Target: an SDR family NAD(P)-dependent oxidoreductase from Pseudomonadota; the chain shown may be one domain of it.

Target sequence: MEANKIIITGGANRIGAAIAKKLSGSGVEIVIHYNKSKSNAEKLKKELSRNSTKVYLVKGDLSKELDLKKIVKFCKRKLKYFDCLINNASLFENDKLENFTTDSWGKHLRTNLRAPAYLSKEFAKNIKSRNNNIINIIDQRVFKLTPLFFSYTISKTGLYTLTKTSAISLAPKNKSKWDCSRTNAKK

Starting binder sequence: MLTPEQRAALKTAEQVAEALEELKEEVEKEAENDPELKELLEEGPVEIEGRPIFRGPFLALTRPDGLI

A model of the two together, with the target as the first chain:
Amino acid sequence: MEANKIIITGGANRIGAAIAKKLSGSGVEIVIHYNKSKSNAEKLKKELSRNSTKVYLVKGDLSKELDLKKIVKFCKRKLKYFDCLINNASLFENDKLENFTTDSWGKHLRTNLRAPAYLSKEFAKNIKSRNNNIINIIDQRVFKLTPLFFSYTISKTGLYTLTKTSAISLAPKNKSKWDCSRTNAKK
Amino acid sequence: MLTPEQRAALKTAEQVAEALEELKEEVEKEAENDPELKELLEEGPVEIEGRPIFRGPFLALTRPDGLI
Repeated sequence: MEANKIIITGGANRIGAAIAKKLSGSGVEIVIHYNKSKSNAEKLKKELSRNSTKVYLVKGDLSKELDLKKIVKFCKRKLKYFDCLINNASLFENDKLENFTTDSWGKHLRTNLRAPAYLSKEFAKNIKSRNNNIINIIDQRVFKLTPLFFSYTISKTGLYTLTKTSAISLAPKNKSKWDCSRTNAKK
Repeated sequence: MLTPEQRAALKTAEQVAEALEELKEEVEKEAENDPELKELLEEGPVEIEGRPIFRGPFLALTRPDGLI
């Protein structure tokens, strides 16, 4: 009944590692994605393996579409099906409206927004039970706006909206049954 | 009124929230000797619509099966 087939992006960073440790255990398989932190990913794998967790590492740059495709292929090969996707990887660089570059803007949106959207789409194609979950790591900055971190904040605000719209899109078919039991949904 | 599937998804999200709360406590202890970090943490929590699984400087939002 609990998640056994888990994908964590940016799983070698402090947040990703804390999540991986909490979800680890016998009968659990975790794919830890990383980009540049190979040594931290290897250390986490050793630690989680001590409690009988099966850990697989995959490298990729989430701003690159080909890397996203390779990550999904890897996850399908190792896990076969998916129970839980945790979109934790994040690019976090400061800029302002006055000085943002198209390159930095694009990297933030591709990494922090498009990659979660793509992975969520592919995740939904590879579940076997209704016991599944997509968890997106947002930032409270989306509600406490400042002039700093312009591209980042917009990308995380997009991820907040993505969480809601994907929940609507992936809701089970029993949604209409629940609406009918309220009897006045149309009035 | 949650289905078994919705309860299982909620439990996984609660485990993630627990991990983030534990990490928040560690960061707060580190901040006792780091004035810059302490100032960042004291910005305070943000109230969000819906029912967040956790509160603090980090937010995790889940895809419920359309119902939470």

The structures here, and every effect on binding described, were computed by a structure prediction model; none was measured in a laboratory.

## Step 1: Q15E + E30K

Both changes sat on the binder's first helix. Together they were expected to hurt binding, and the running best stayed as it was. Gln15 had rested against the target's Lys22 and Leu23, while Glu30 had formed a salt bridge with the target's Arg14. Neither new residue was placed reliably. A lysine at 30 would bring positive charge towards Arg14, which may have contributed, but the pair was not separated.

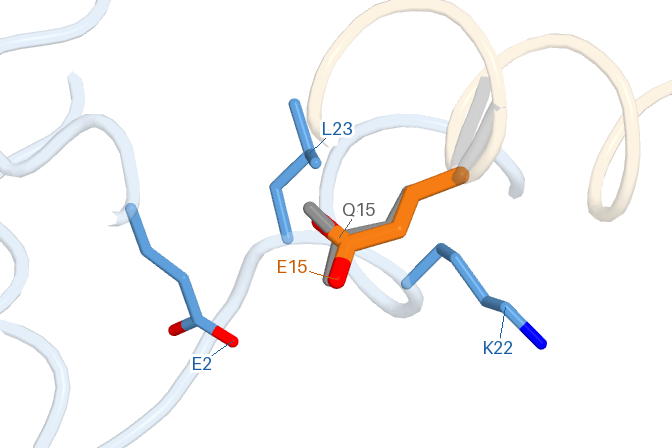
Close-up of Q15E, with the old side chain in gray, the new one in orange and the target's Glu2, Lys22 and Leu23 in blue. In every panel, a dashed line is a polar contact in that particular model; the description keeps to bonds found in a majority of the models.

## Step 2: A8R + A19E + T62V

This trio, two changes on helix 1 and one on the binder's second strand, was predicted to destabilize the complex badly. It was not kept. Ala8 had touched the target's Met1, Ala19 had sat against Ala18 and Lys22, and Thr62 had hydrogen-bonded to Asn133. The model offered no trustworthy placement for the replacements. Valine's side chain cannot hydrogen-bond, so losing the Asn133 contact is one plausible cost among three changes.

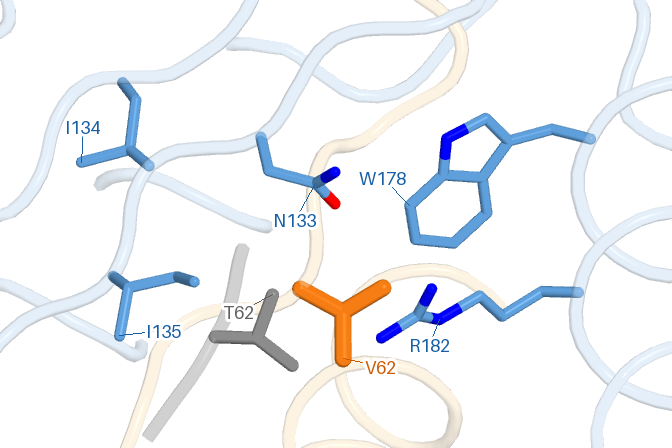
Close-up of T62V with the target's Asn133, Ile134, Ile135, Trp178 and Arg182.

## Step 3: K11N + A19Q + G66Y

Predicted binding was sharply reduced by these three changes, and the running best was retained. On helix 1, Lys11 had paired with the target's Glu2 through a salt bridge, and Ala19 had packed against Ala18 and Lys22. Gly66, in the loop near the binder's end, had only light contact with Ala171 and Pro172. None of the new side chains could be placed with confidence. Asparagine is neutral and cannot replace lysine's charge opposite Glu2, though that may be only part of the loss.

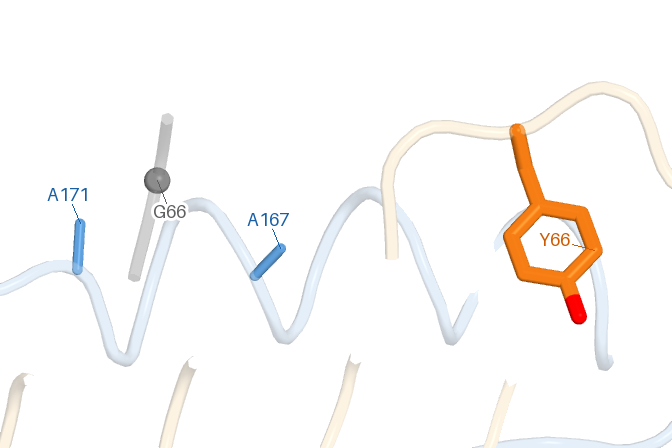
Close-up of G66Y, the variant laid onto the earlier design's pose, with the target's Ala167 and Ala171.

## Step 4: V16L

This single change on helix 1 scored below the running best and was dropped. Val16 had packed on the target's Ile19 and Ile135, a greasy pairing. Leucine is greasy too, so polarity does not account for the result; its larger size may have fitted less well. With the new pose uncertain, the contacts could not settle the matter.

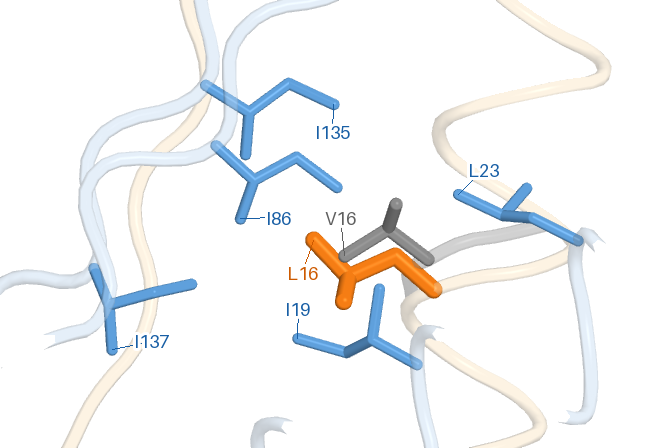
Close-up of V16L with the target's Ile19, Leu23, Ile86, Ile135 and Ile137.

## Step 5: L20H

Replacing Leu20, one helical turn further along, was computed to be unfavorable, so leucine stayed. It had made light contact with three target isoleucines, Ile15, Ile19 and Ile137. Histidine's position was not predicted reliably. The likeliest reason for the loss is polarity: histidine is a poorer companion than leucine for such oily neighbors.

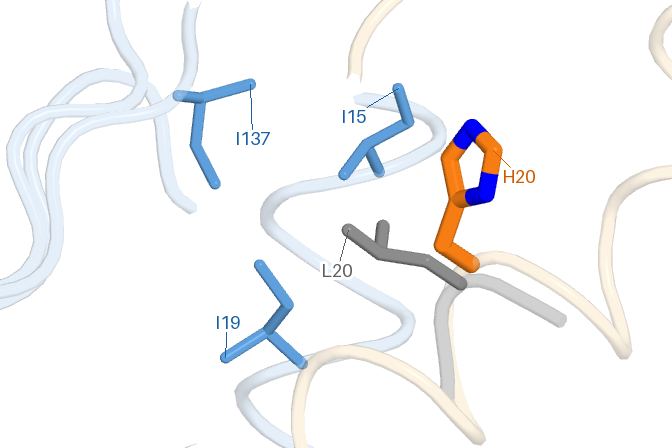
Close-up of L20H with the target's Ile15, Ile19 and Ile137.

## Step 6: G66F

Predicted binding was essentially unchanged, and the change was not carried forward. Gly66 had only brushed the target's Ala171 and Pro172, and Phe66 found no lasting contact of its own. The binder shifted, and Leu59 on its second strand lost its packing on Ile138, Asp139 and Gln140. An aromatic ring at this loop position apparently gained little from the target.

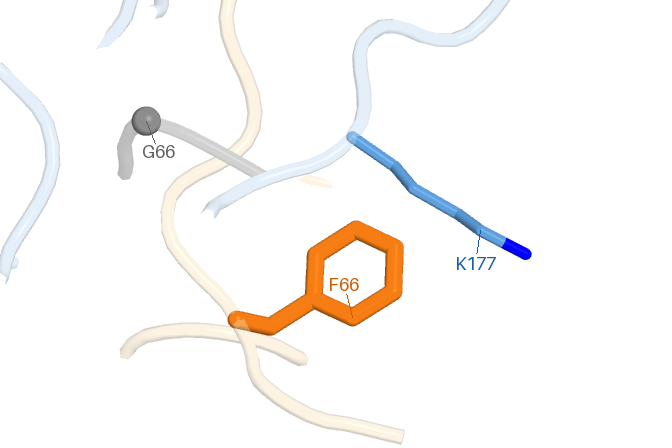
Close-up of G66F, the old binder laid onto the new pose, with the target's Lys177.

## Step 7: R63V

This change near the end of the binder's second strand was predicted to stabilize the complex, and it became part of the running best. Arg63 had hydrogen-bonded to the target's Asn132 and paired backbone to backbone with Ile134. Val63 instead packed on Ile137 and paired with the backbones of Ile138 and Gln140.

The whole binder moved. Val16 gained Leu23, Leu20 packed on Ile15, and Pro45 made a backbone hydrogen bond to Gln140. In exchange, Lys11 lost its packing on Glu2, Ala19 its packing on Ala18, and Glu26 its salt bridge with Arg14. Valine's greasy side chain plausibly suited Ile137 better than a charged arginine would.

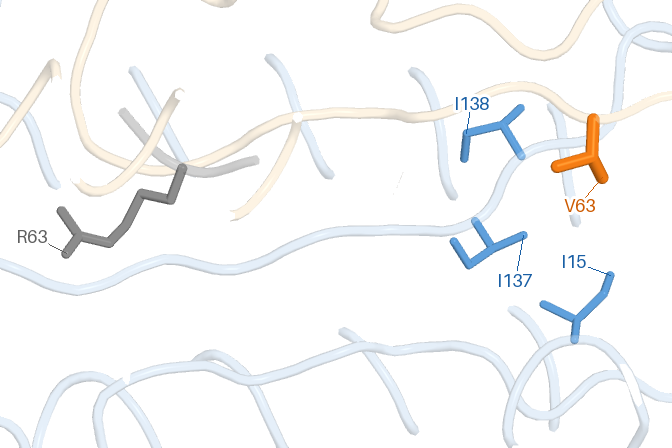
Close-up of R63V, the old binder laid onto the new pose, with the target's Ile15, Ile137 and Ile138.

## Step 8: L20F

Position 20 was tried again, now on the shifted binder. Phenylalanine there was expected to hurt binding severely, and Leu20 was kept. The leucine was by then packing on the target's Ile15 and Ile19, whereas the phenylalanine had no dependable placement. Because phenylalanine is also greasy, its bulk is the more likely problem.

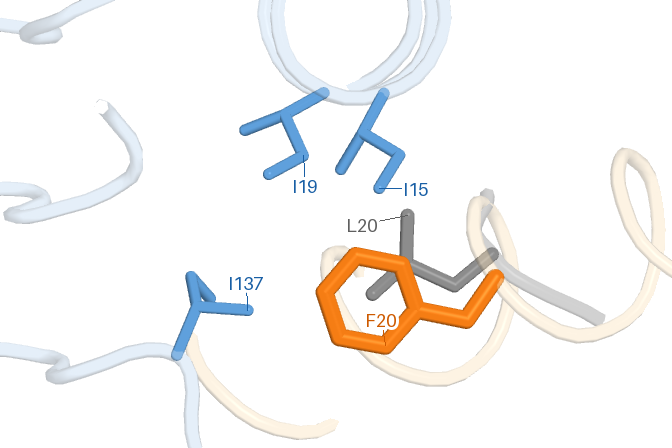
Close-up of L20F with the target's Ile15, Ile19 and Ile137.

## Step 9: A13L + A19Y + A60N

Three alanines were enlarged at once, two on helix 1 and one on strand 2, and the result scored far below the running best. All three were restored. Ala13 had lightly touched the target's Asn133 and Ile135, Ala19 had packed on Lys22, and Ala60 had lain near Asn136, Ile138, Tyr160 and Thr163. The new side chains were not placed reliably. Crowding is a reasonable suspicion, but no single change can be blamed.

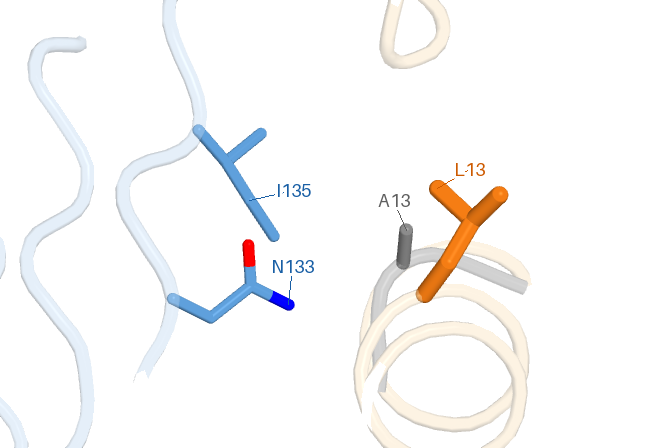
Close-up of A13L, the variant laid onto the earlier design's pose, with the target's Asn133 and Ile135.

## Step 10: E47Y + I53T + F54A

This group, on the binder's first strand and the loop after it, was computed to be favorable, and all three changes were carried forward. Glu47 and Ile53 had held no steady contacts, and Phe54 had only grazed the target's Asp179. Now Tyr47 packed on Gln140 and Arg182, Thr53 packed on Ala167 and Leu170, and Ala54 paired backbone to backbone with Leu170.

With a shift in pose, Glu26 and Glu42 formed salt bridges with Arg14 and Lys144, and Glu49 hydrogen-bonded to Tyr160. Leu20 lost Ile15. Added contact across this stretch may explain the gain, but the three contributions remain unseparated.

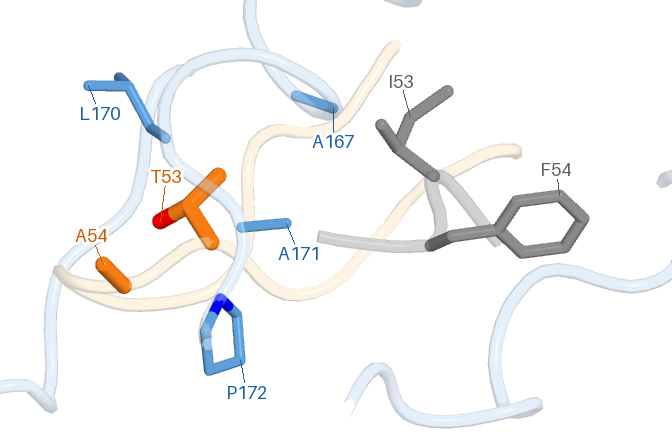
Close-up of I53T and F54A, the old binder laid onto the new pose, with the target's Ala167, Leu170, Ala171 and Pro172.

## Step 11: G44H + L59F

Predicted binding was improved by this pair, and both changes joined the running best. Gly44, in the loop before strand 1, had lacked steady contact; His44 packed on the target's Gln140. On strand 2, Phe59 kept the backbone pairing with Ile134 and Asn136 that Leu59 had made, and added packing on Asn133 and Ile135.

Leu20 regained Ile15, but Glu26 and Glu42 lost their salt bridges, Pro45 lost its backbone bond to Gln140, and Arg51 came near the similarly charged Lys164. The larger aromatic surface at 59 may have outweighed those losses, although His44 could share the credit.

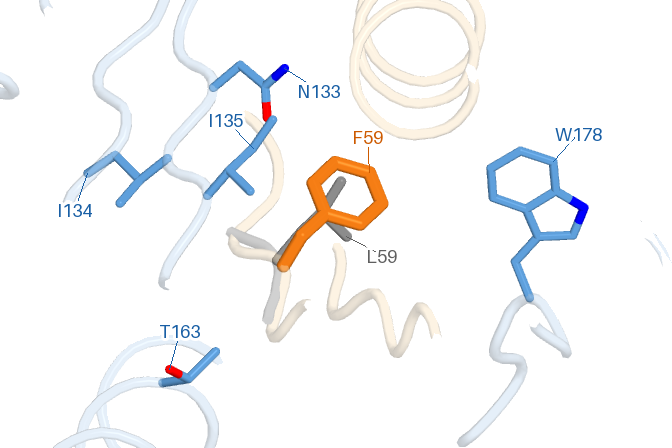
Close-up of L59F with the target's Asn133, Ile134, Ile135, Thr163 and Trp178.

## Step 12: F59I

Changing the new phenylalanine to isoleucine was predicted to destabilize the complex, and Phe59 stayed. Ile59 still packed on the target's Ile135 but lost Asn133 and both backbone partners, Ile134 and Asn136. The pose shifted as well: Leu20 lost Ile15, and both Glu49 and Ala60 lost Tyr160. New contacts, including Glu26 with Arg14, did not compensate. Isoleucine's smaller, non-aromatic side chain probably covered this strand less well.

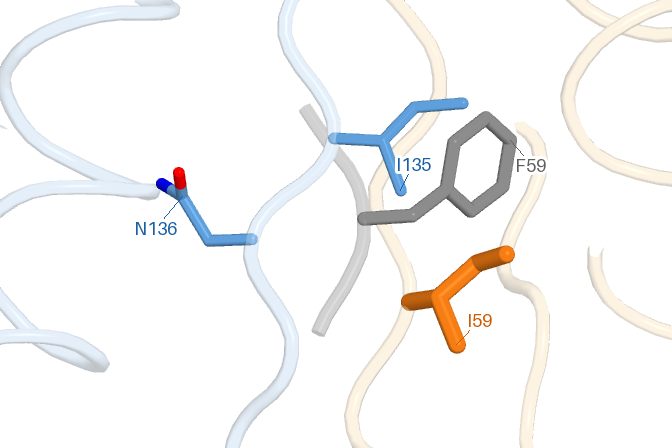
Close-up of F59I, the old binder laid onto the new pose, with the target's Ile135 and Asn136.

## Step 13: A19S

This small change on helix 1 was expected to hurt, and alanine was retained. Ala19 had packed on the target's Lys22; Ser19 made only light contact with Lys22 and Leu23. As the pose moved, Gln15 lost Leu23 and Val16 lost Ile19, while Ala9 exchanged its packing on Asn133 for contacts with Asn131 and Trp178. Serine's added polarity may have been unwelcome here, though the wider shift could matter as much.

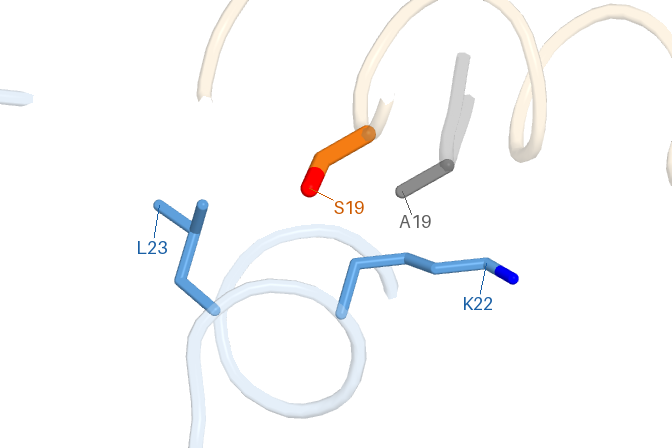
Close-up of A19S, the old binder laid onto the new pose, with the target's Lys22 and Leu23.

## Step 14: P52G

Glycine at the end of strand 1 scored below proline and was rejected. Pro52 had lightly touched the target's Ala167 and Pro172, and Gly52 kept no steady contact. Asp65 also lost its packing on Arg141, even as Val16 gained Ile135 and Phe58 gained Ala167. Glycine has no side chain and is more flexible than proline, which may explain the poorer prediction.

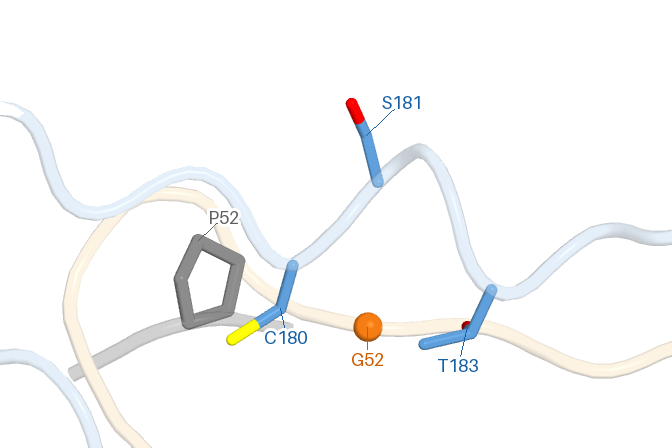
Close-up of P52G, the old binder laid onto the new pose, with the target's Cys180, Ser181 and Thr183.

## Step 15: V46A + Y47R + R55K

Predicted binding was reduced by this combination, and the running best was unaltered. Val46 had brushed Asn184, and Ala46 made similarly light contacts nearby. Tyr47, no longer in steady contact, gave way to an arginine that packed on Phe143. In the loop, Arg55 had hydrogen-bonded through its side chain to the backbone of Ala124 and paired with the backbone of Asn132. Lys55 lost both bonds, keeping only packing on Ala124 and Ile127. That loss is a plausible cause, but it was not isolated.

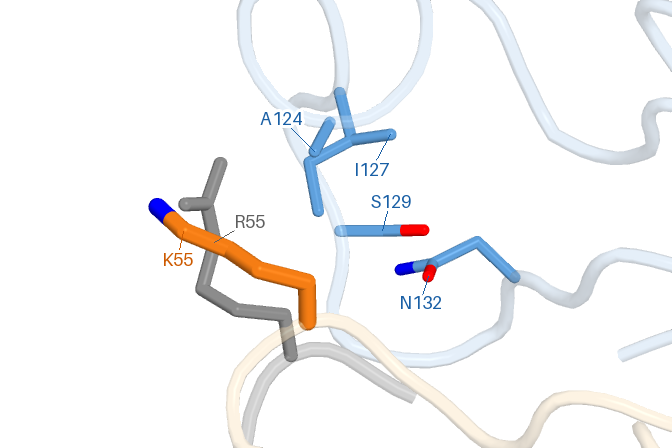
Close-up of R55K with the target's Ala124, Ile127, Ser129 and Asn132.

## Step 16: L23Q + V46L + L61M

These changes, on helix 1, the loop before strand 1 and strand 2, were together computed to be strongly unfavorable. None was kept. Leu23 had packed on Arg14, Ile15 and Ala18; Gln23 hydrogen-bonded to Arg14 but no longer packed on Ile15. Leu46 lost even the light touch on Asn184. Met61 lost the packing on Ile135 and Ile137 and the backbone pairing with Asn136, keeping only Ile138. Weaker greasy contact at 23 and 61 probably mattered, in proportions that cannot be assigned.

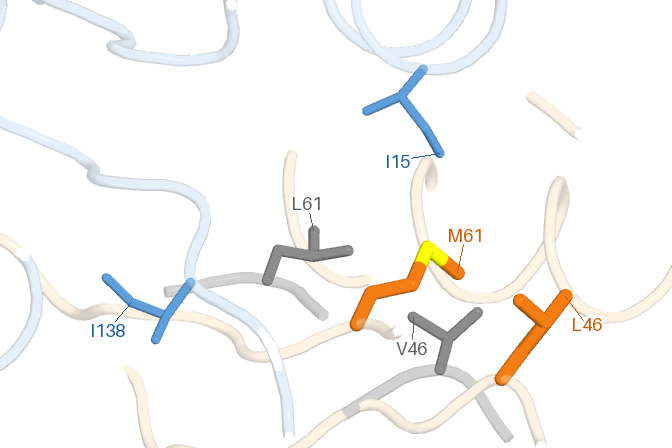
Close-up of L61M and V46L, the old binder laid onto the new pose, with the target's Ile15 and Ile138.

## Step 17: P57M

Methionine at the start of strand 2 scored above proline and was carried into the running best. Both residues paired backbone to backbone with the target's Ile134, and Met57 showed no side-chain contact of its own. Elsewhere, Val16 gained Ile135 and Phe58 gained Ala167. Those same two gains accompanied the unfavorable P52G, so they are not a sufficient explanation, and the contacts leave the cause open.

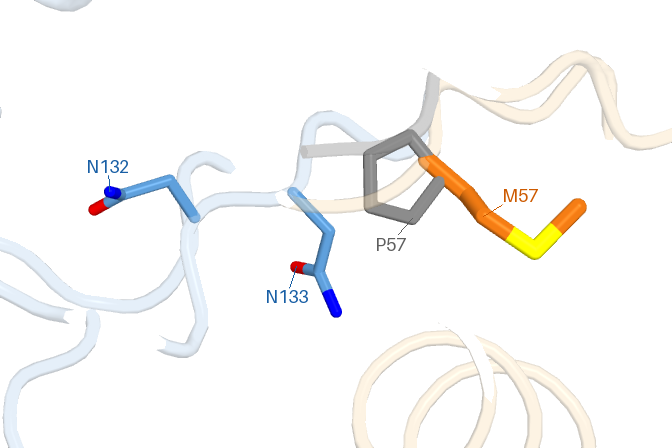
Close-up of P57M with the target's Asn132 and Asn133.

## The overall best

The running best after P57M was the best design overall, with predicted binding far better than the start's. It carried G44H + E47Y + I53T + F54A + P57M + L59F + R63V.

Final binder sequence: MLTPEQRAALKTAEQVAEALEELKEEVEKEAENDPELKELLEEHPVYIEGRPTARGMFFALTVPDGLI

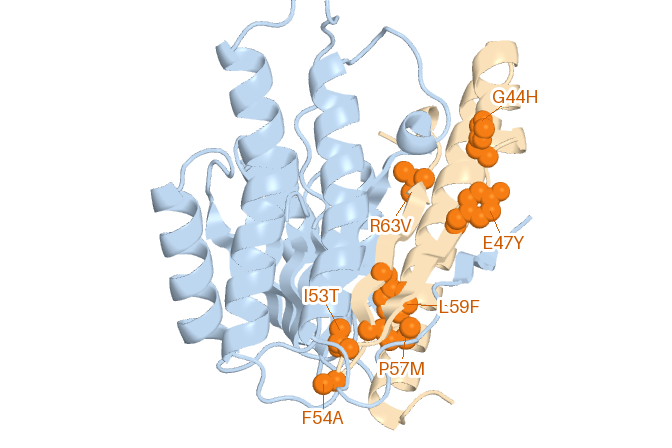
The whole final complex, with the target in pale blue, the binder in pale orange and the side chains that differ from the start as orange spheres.

## What this target wants from a binder

The predictions favor a compact, greasy helix face against the target's Ile15, Ile19, Leu23 and Ile135. Val16 and Leu20 carried much of it: leucine at 16, and histidine or phenylalanine at 20, all did worse. Position 19 favored alanine. Serine alone hurt, and glutamate, glutamine and tyrosine appeared only in losing combinations. Leu23 also looks worth keeping, though its replacement was tested only in company.

The second strand should line up with the target's strand from Ile134 to Gln140. Phenylalanine at 59 was favored over isoleucine, valine at 63 over arginine, and methionine at 57 over proline. Leu61 probably belongs to this greasy set, with less certainty. At 52, proline was preferred to glycine. Around it, Tyr47, Thr53 and Ala54 were favored as a group, and His44 only together with Phe59.

At the rim, charges should be opposite: the final model paired the binder's Lys11 with the target's Glu2, Glu18 and Glu22 with Lys22, Glu30 with Arg14, and Asp65 with Arg141. The predictions advise against polar or oversized residues on the packed helix face, and against giving up strand pairing. Filling position 66 with an aromatic ring brought no predicted benefit.